Q: Which surface of the target does this binder cover? The target is S-adenosylmethionine decarboxylase proenzyme from Herbidospora, possibly just one domain of it, and the design is a 66-residue minibinder.

Target: MTVAVGEFAGCHVLAELRGVDAGLLDDLAHLEVALKRALAASGATILEMSSHRFVPQGVTILALLAESHASLHTYPEHAAVFVDVFTCGAADPRTAVDLLTHELQPGQVTVQVIRRGDTPPEASA

Starting binder: SAYLDRFLRDFKEILSRAKSEKIAEGIKEFFIEMLDENAKDEDKKEVKEVKKEIEKEFEKQKRKLQ

Predicted starting complex, target first:
């Protein structure tokens, strides 16, 4: 894959979703489907997914993408989840986060968008 | 219909940010899939109308991106 050879640039979207149904945040199977769908719709290519269930509750899901990575770390006891999507190339990590947000229906969302690497210069015109 | 109004509002907002036809198509498929998964018999008429509106908005965004 030569996608990153000529471009050392990516977009990193970090989100905190609060006020999410606690049962949903402990539902690994549902969250895996939700993350897969959101990533696919954002133009990302999933290479591998790994997940872990914690005791007494909570899950972590990691997705290795052709374009970099994504993750979920849920905290049912806080009705909250950390979302992290970083992509290079044509994929749009903001779309992935927005679609997850729609599906999880949080009461509160905090989003930070960070451009990384060789950011194109501001347009002169 | 309040649920479906919010559904369409979210779809339109997210779709408006799509910067390629591929991503716009993915967003459309995402929302169609969710609608089909959650549809109940009692909502079939409204779901059909929502699907028509989804296709209409998708074609509008697609034209903007061409």
């Amino acid at each position: 894959m030569t996608v990153a050879v000529g471009e050392f640039a990516g977009c990193h979207v970090l989100a905190e979703l609060r006020g999410v149904d606690a049962g949903l945040l402990d539902d690994l199977a549902h969250l895996e489907v939700a993350l897969k769908r959101a990533l696919a719709a954002s133009g990302a290519t999933i290479l591998e997914m790994s997940s872990h269930r914690f005791v007494p509750q909570g899950v972590t899901i990691l997705a290795l993408l052709a374009e970099s990575h994504a993750s979920l770390h849920t905290y049912p006891e806080h009705a909250a989840v950390f979302v992290d999507v970083f992509t290079c190339g044509a994929a749009d990590p903001r779309t992935a986060v927005d679609l997850l947000t729609h599906e999880l229906q949080p009461g509160q969302v905090t989003v930070q968008v960070i451009r990384r690497g060789d950011t194109p210069p501001e347009a002169s015109a | 219909s309040a649920y479906l109004d919010r559904f369409l509002r979210d779809f339109k907002e997210i779709l408006s940010r799509a910067k390629s036809e591929k991503i716009a198509e993915g967003i459309k498929e995402f929302f169609i899939e969710m609608l089909d998964e959650n549809a109940k018999d009692e909502d079939k008429k409204e779901v059909k109308e929502v699907k028509k509106e989804i296709e209409k908005e998708f074609e509008k965004q697609k034209r903007k991106l061409q």

A: It covers two helical stretches of the target, Arg37 to Ser42 and Arg94 to Glu103, and the adjoining loops, using its own first two helices. All structures and binding effects here are computed rather than measured. Each trial alters the template, meaning the best design so far.

Q: Gain, loss or no change from K22H with I27T?

A: A predicted loss. Position 22 grazes target Gly43 either way. Binder Ile27, on the second helix, packs against target Thr95, whereas the smaller, polar threonine only brushes it. Weaker packing there is a plausible cause.

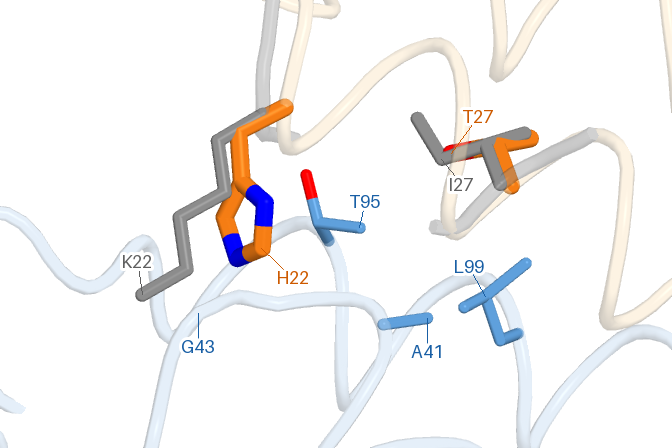
I27T and K22H near target Ala41, Gly43, Thr95 and Leu99, with old side chains gray, new ones orange and target residues blue. Each close-up shows one of several predicted models, with close polar atoms joined by dashes; the text follows the consensus of the predictions, so the two can differ.

Q: Relative to the template, would I23K with E33D be expected to raise or lower binding?

A: They are predicted to lower it sharply. Binder Ile23 rests on target Ser42, while lysine lies against target Asp92 without forming a salt bridge. Shortening binder Glu33 to aspartate also gives up a salt bridge to target Arg37. Either could contribute.

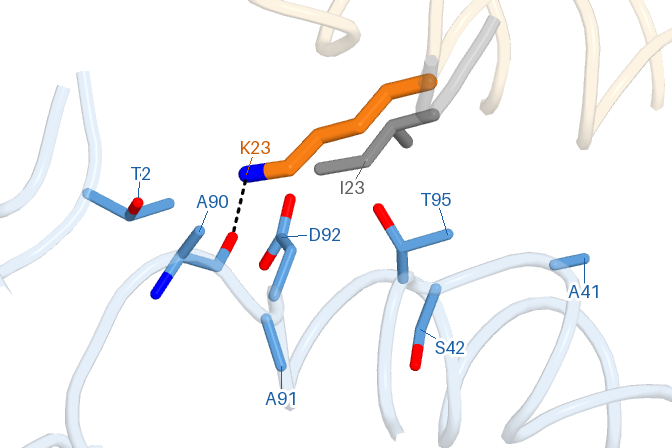
I23K near target Ser42, Asp92 and Thr95.

Q: Do G26S and E37S damage the interface?

A: No, binding is predicted to hold. Binder Ser26 fits against target Ala41, which glycine hardly reaches, while binder Ser37 loses the glutamate's salt bridge to target Arg37. The effects may cancel, or both may be small. The template stays.

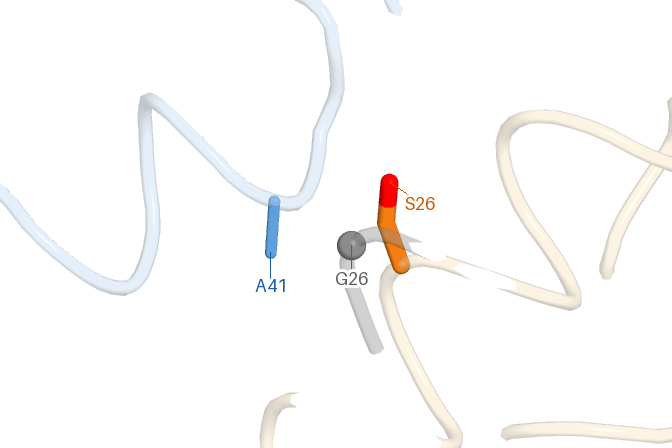
G26S beside target Ala41.

Q: F7N with K22Q: good idea or bad idea?

A: Good idea, as predicted affinity rises. On the first helix, binder Phe7 only skims target His102, but asparagine hydrogen-bonds to it, and binder Arg6 gains a bond to that histidine's backbone. Binder Gln22 still just grazes target Gly43. The new bonds suggest Asn7 matters more, though it is not tested alone. Both substitutions enter the template.

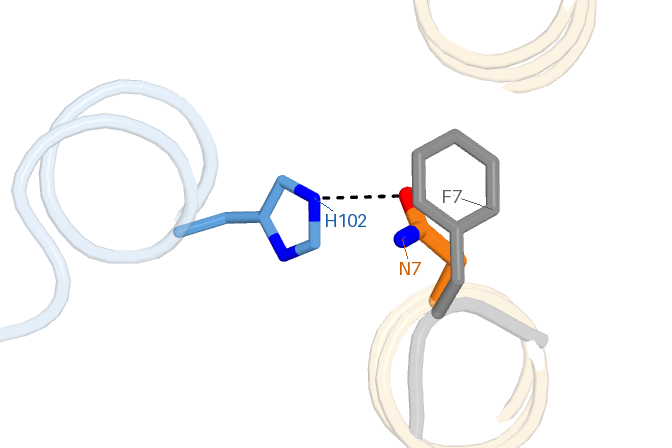
F7N beside target His102.

Q: Is I14L with F30M favourable for binding?

A: No, it is predicted to be unfavourable. Leucine retains binder Ile14's contacts with target Asp98 and Leu99. Methionine retains those of binder Phe30, which spans both target helices at Arg37, Ala41, Leu99 and Glu103. Binder Ile23 loses some packing, but the contacts offer no clear explanation.

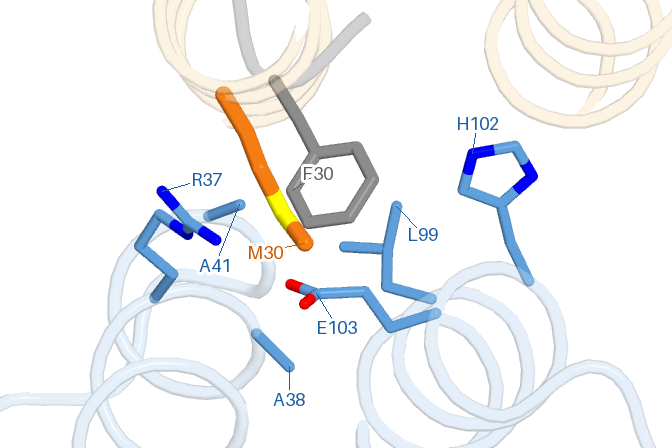
F30M among target Arg37, Ala41, Leu99 and Glu103.

Q: Gain, loss or no change from I23V with F58Y?

A: No predicted change, so neither is kept. In this template, binder Ile23 touches target Ser42, Asp92 and Thr95. Valine gives up only Ser42, apparently at little cost. Position 58, on the third helix, makes no lasting target contact with either ring.

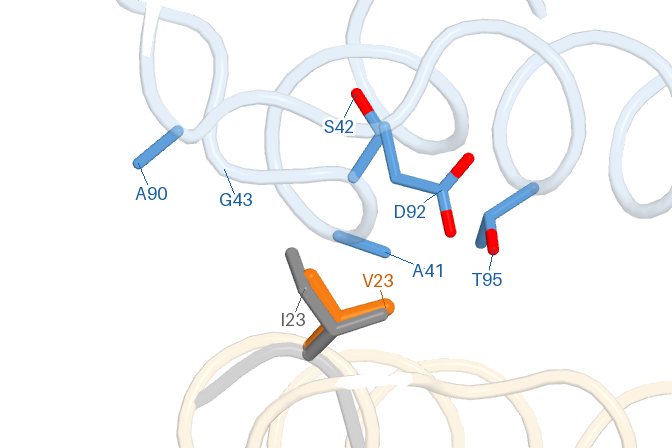
I23V near target Ser42, Asp92 and Thr95.

Q: Would R6Q with I23V be expected to raise or lower binding?

A: Neither; predicted binding is about the same, and the template stands. Valine behaves as before. Glutamine loses binder Arg6's hydrogen bonds to target His102 and its packing on target Gln105, which suggests those contacts are dispensable.

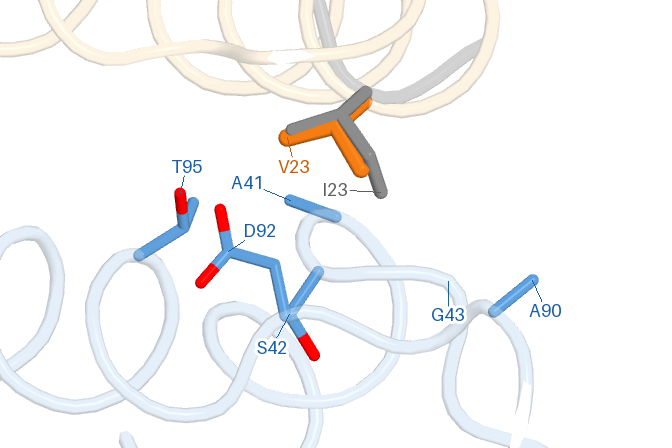
I23V beside target Ser42, Asp92 and Thr95.

Q: Do D10F and F30I damage the interface?

A: Yes, binding is expected to suffer badly. Phenylalanine lies against target Asp98 and His102 but cannot replace binder Asp10's hydrogen bond to the histidine. Binder Ile30 reaches target Arg37 and Ala41 but not Leu99 or Glu103, so it no longer spans the two helices.

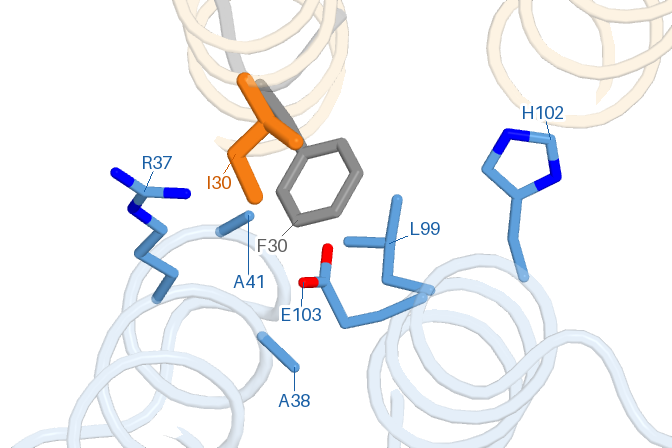
F30I among target Arg37, Ala41, Leu99 and Glu103.

Q: R6L with F31L: good idea or bad idea?

A: Bad idea; predicted binding drops steeply. Binder Leu6 forfeits arginine's hydrogen bonds. Binder Phe31, on the second helix, packs against target Leu99 and His102, while leucine scarcely reaches the histidine. Since Arg6 seemed dispensable, the missing ring is the stronger suspect.

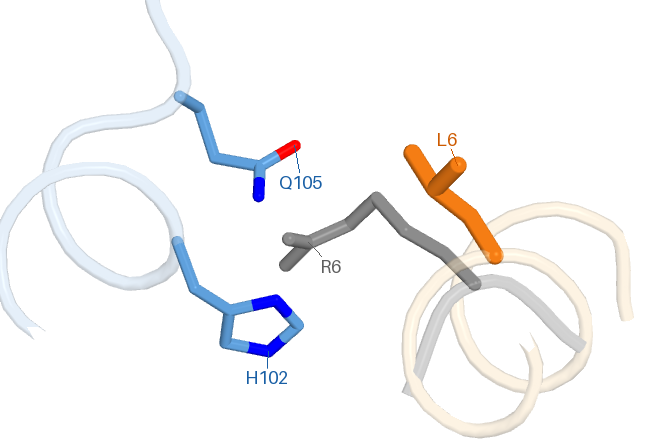
R6L near target His102 and Gln105.

Q: Is F30V with F31Y a favourable change?

A: No, the prediction is unfavourable. Binder Tyr31 preserves the ring's packing and adds a hydrogen bond to target His102. Binder Val30, however, loses target Ala41 and Glu103, probably because it is too small to fill the space.

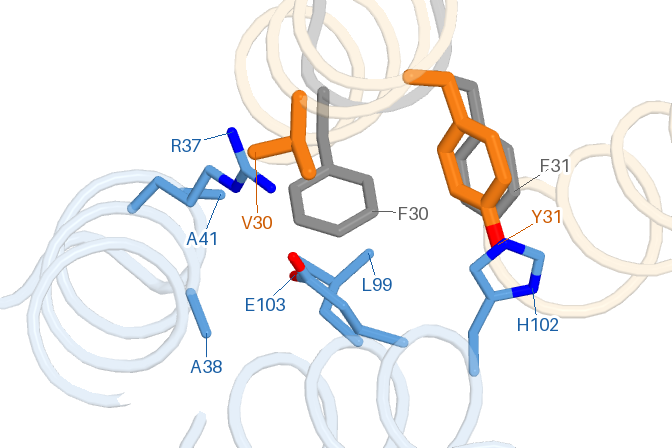
F30V and F31Y near target Arg37, Ala41, Leu99, His102 and Glu103.

Q: Gain, loss or no change from I14V with I23M?

A: A large predicted loss. Binder Val14 keeps target Asp98 but falls short of Leu99. Binder Met23 keeps target Asp92 but leaves Ser42 and Thr95. Both substitutions thin the packing, and their shares cannot be separated.

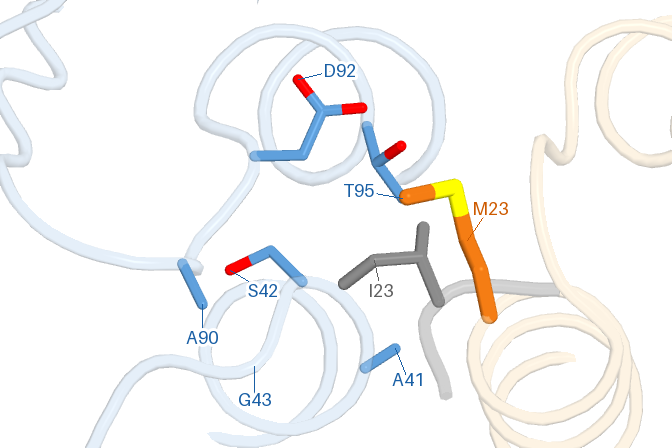
I23M near target Ser42, Asp92 and Thr95.

Q: Would I14L with E33R be expected to raise or lower binding?

A: Lower it, the predictions say. This time binder Leu14 misses target Leu99. Binder Glu33 only brushes target Arg37 in this template, and arginine packs against it, bringing two positive charges together. Repulsion may add to the poorer fit.

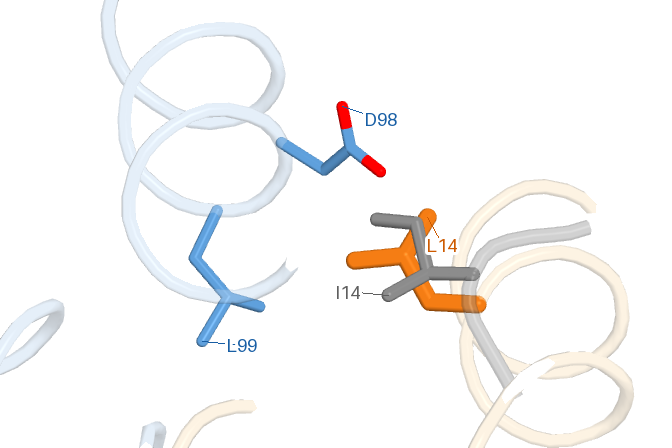
I14L beside target Asp98 and Leu99.

Q: Do I14N and F30N damage the interface?

A: Yes, modelled binding suffers severely. The variant has no reliable predicted placement, so its contacts are unknown. Both original side chains cover target Leu99, and small polar amides are presumably poor partners for that hydrophobic surface.

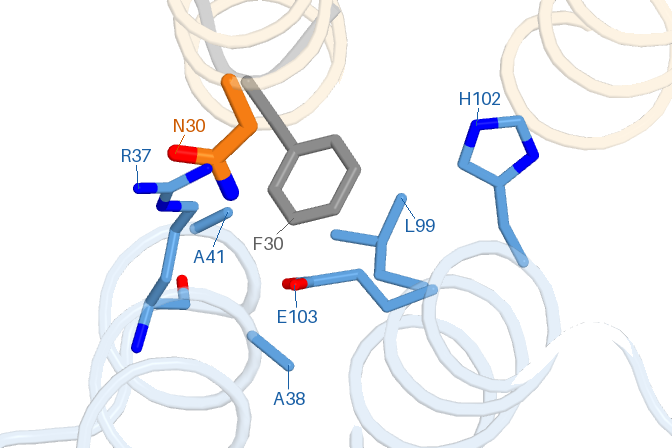
F30N, overlaid on the template's pose, near target Arg37, Ala41, Leu99 and Glu103.

Q: K19Q with F31H: good idea or bad idea?

A: Bad idea; computed binding falls a long way. Binder position 19, in a loop, goes from no stable contact to grazing target Met1. Binder His31 still meets target His102 but loses Leu99, suggesting that a smaller, polar ring cannot stand in for phenylalanine.

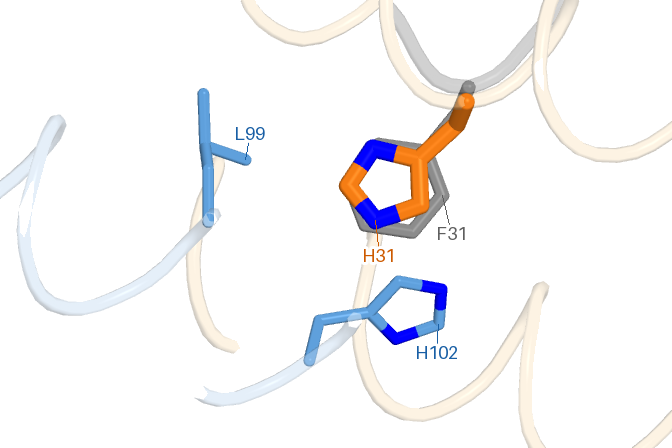
F31H beside target Leu99 and His102.

Q: Is R17E with F31L favourable?

A: No, it is predicted to be strongly unfavourable. Binder Arg17, on the first helix, forms a salt bridge with target Asp98 despite sitting near the positive target Arg94. Glutamate loses that bridge and finds no other partner. Binder Leu31 again gives up the ring's packing.

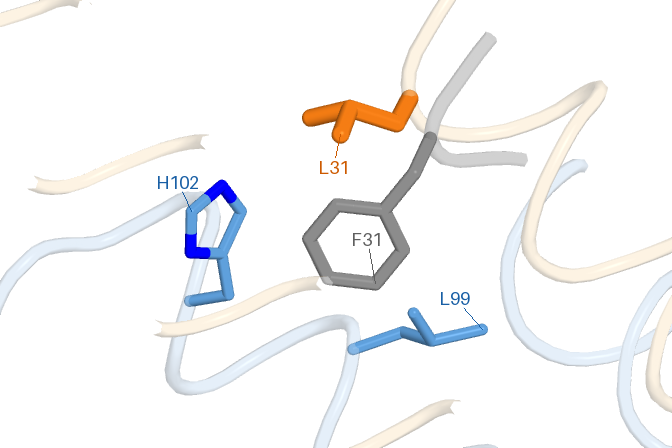
F31L beside target Leu99 and His102.

Q: Gain, loss or no change from R6A with I14K?

A: A large predicted loss. Binder Ala6 loses arginine's contacts. Binder Lys14 keeps isoleucine's partners, adds target His102 and forms a salt bridge with target Asp98, but binder Phe31 comes off target Leu99. A charge beside that hydrophobic patch may cost more than the bridge repays.

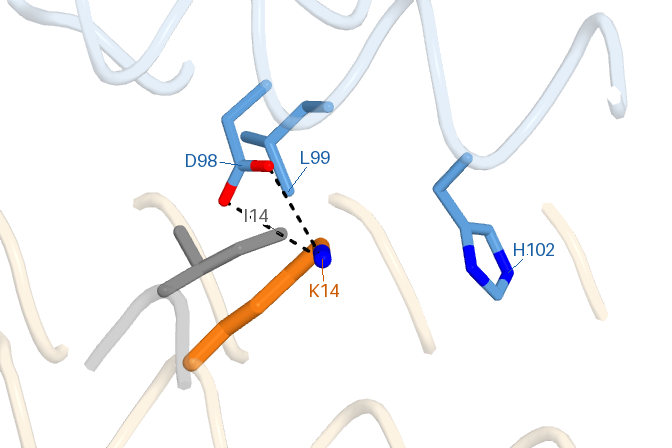
I14K among target Asp98, Leu99 and His102.

Q: Would D10H with F30Q be expected to raise or lower binding?

A: They are predicted to lower it greatly. Like aspartate, binder His10 packs against and hydrogen-bonds to target His102. Binder Gln30 loses target Ala41 and Glu103 and puts a polar group by Leu99, making it the likelier cause.

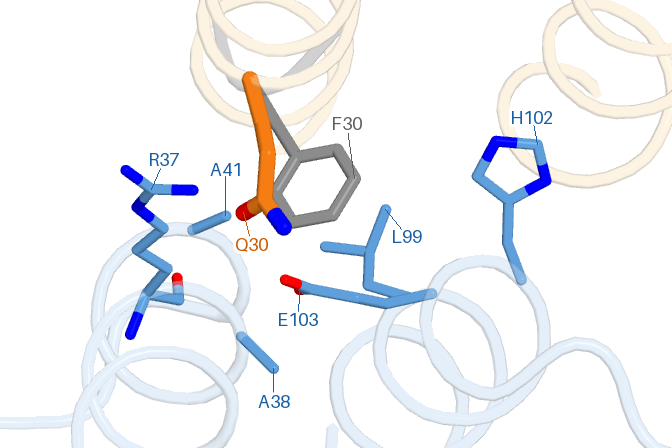
F30Q among target Arg37, Ala41, Leu99 and Glu103.

Q: Do D10F and E37V damage the interface?

A: Yes, binding is expected to suffer heavily. Binder Phe10 again lacks the hydrogen bond to target His102, and binder Val37 trades the salt bridge to target Arg37 for contact with target His30. The whole binder shifts. Losing that bridge was tolerated with E37S, so suspicion leans toward position 10.

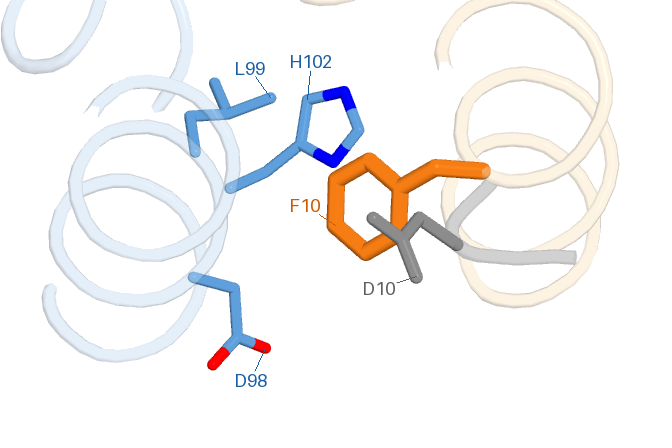
D10F near target Asp98, Leu99 and His102.

Q: I23V with M34T: good idea or bad idea?

A: Good idea, as predicted affinity rises. Binder Met34, on the second helix, packs against target Arg37 and Glu103, whereas threonine hydrogen-bonds to Arg37. That arginine also gains a backbone hydrogen bond with binder Phe30 and a salt bridge with binder Glu33, while losing the bridge with binder Glu37. Valine again keeps target Asp92 and Thr95. Since I23V appeared in both neutral trials on this template, Thr34 probably supplies the gain. Both are kept.

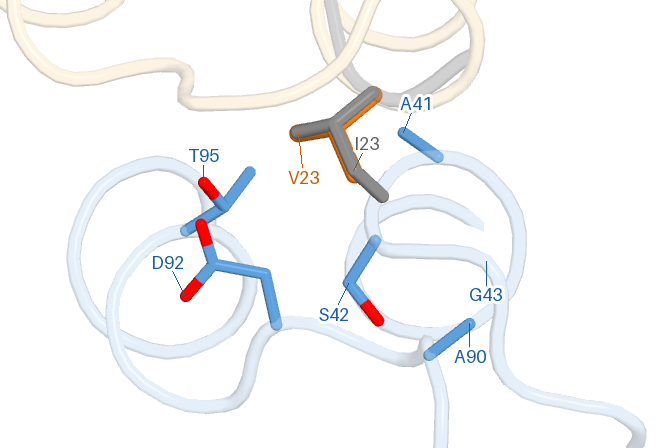
I23V next to target Ser42, Asp92 and Thr95.

Q: Which design is best overall?

A: The one carrying F7N, K22Q, I23V and M34T. It is predicted to bind far better than the start, with a confidently modelled interface.

Final binder: SAYLDRNLRDFKEILSRAKSEQVAEGIKEFFIETLDENAKDEDKKEVKEVKKEIEKEFEKQKRKLQ

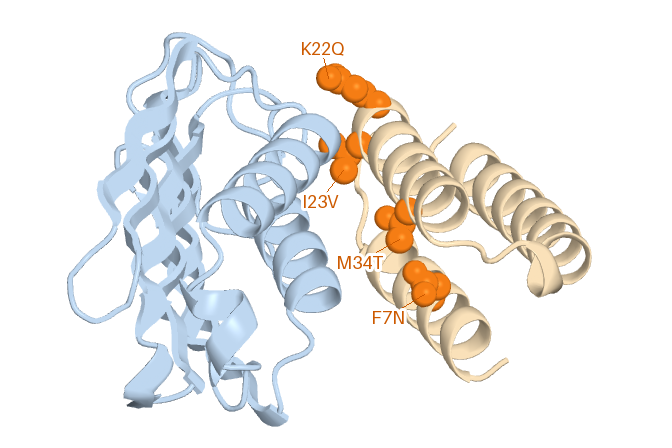
The final complex, with the target pale blue, the binder pale orange and side chains that differ from the start as orange spheres.

Q: What does this target want from a binder?

A: The predictions favour a hydrophobic centre over target Leu99, made of binder Ile14, Phe30 and Phe31. Beside it, they favour isoleucine at binder position 27 and isoleucine or valine at 23, packed on target Thr95.

Around that centre they favour polar partners: binder Asn7 and Asp10 for target His102, binder Arg17 for target Asp98, and binder Thr34 and Glu33 for target Arg37. Binder positions 6, 22, 26, 37 and 58 appear more forgiving.

They disfavour smaller or polar replacements in the centre, a bulky hydrophobic ring at binder position 10, long side chains at 23, and charge reversals at 17 or 33. Because the substitutions come in pairs, each single-position preference remains an inference.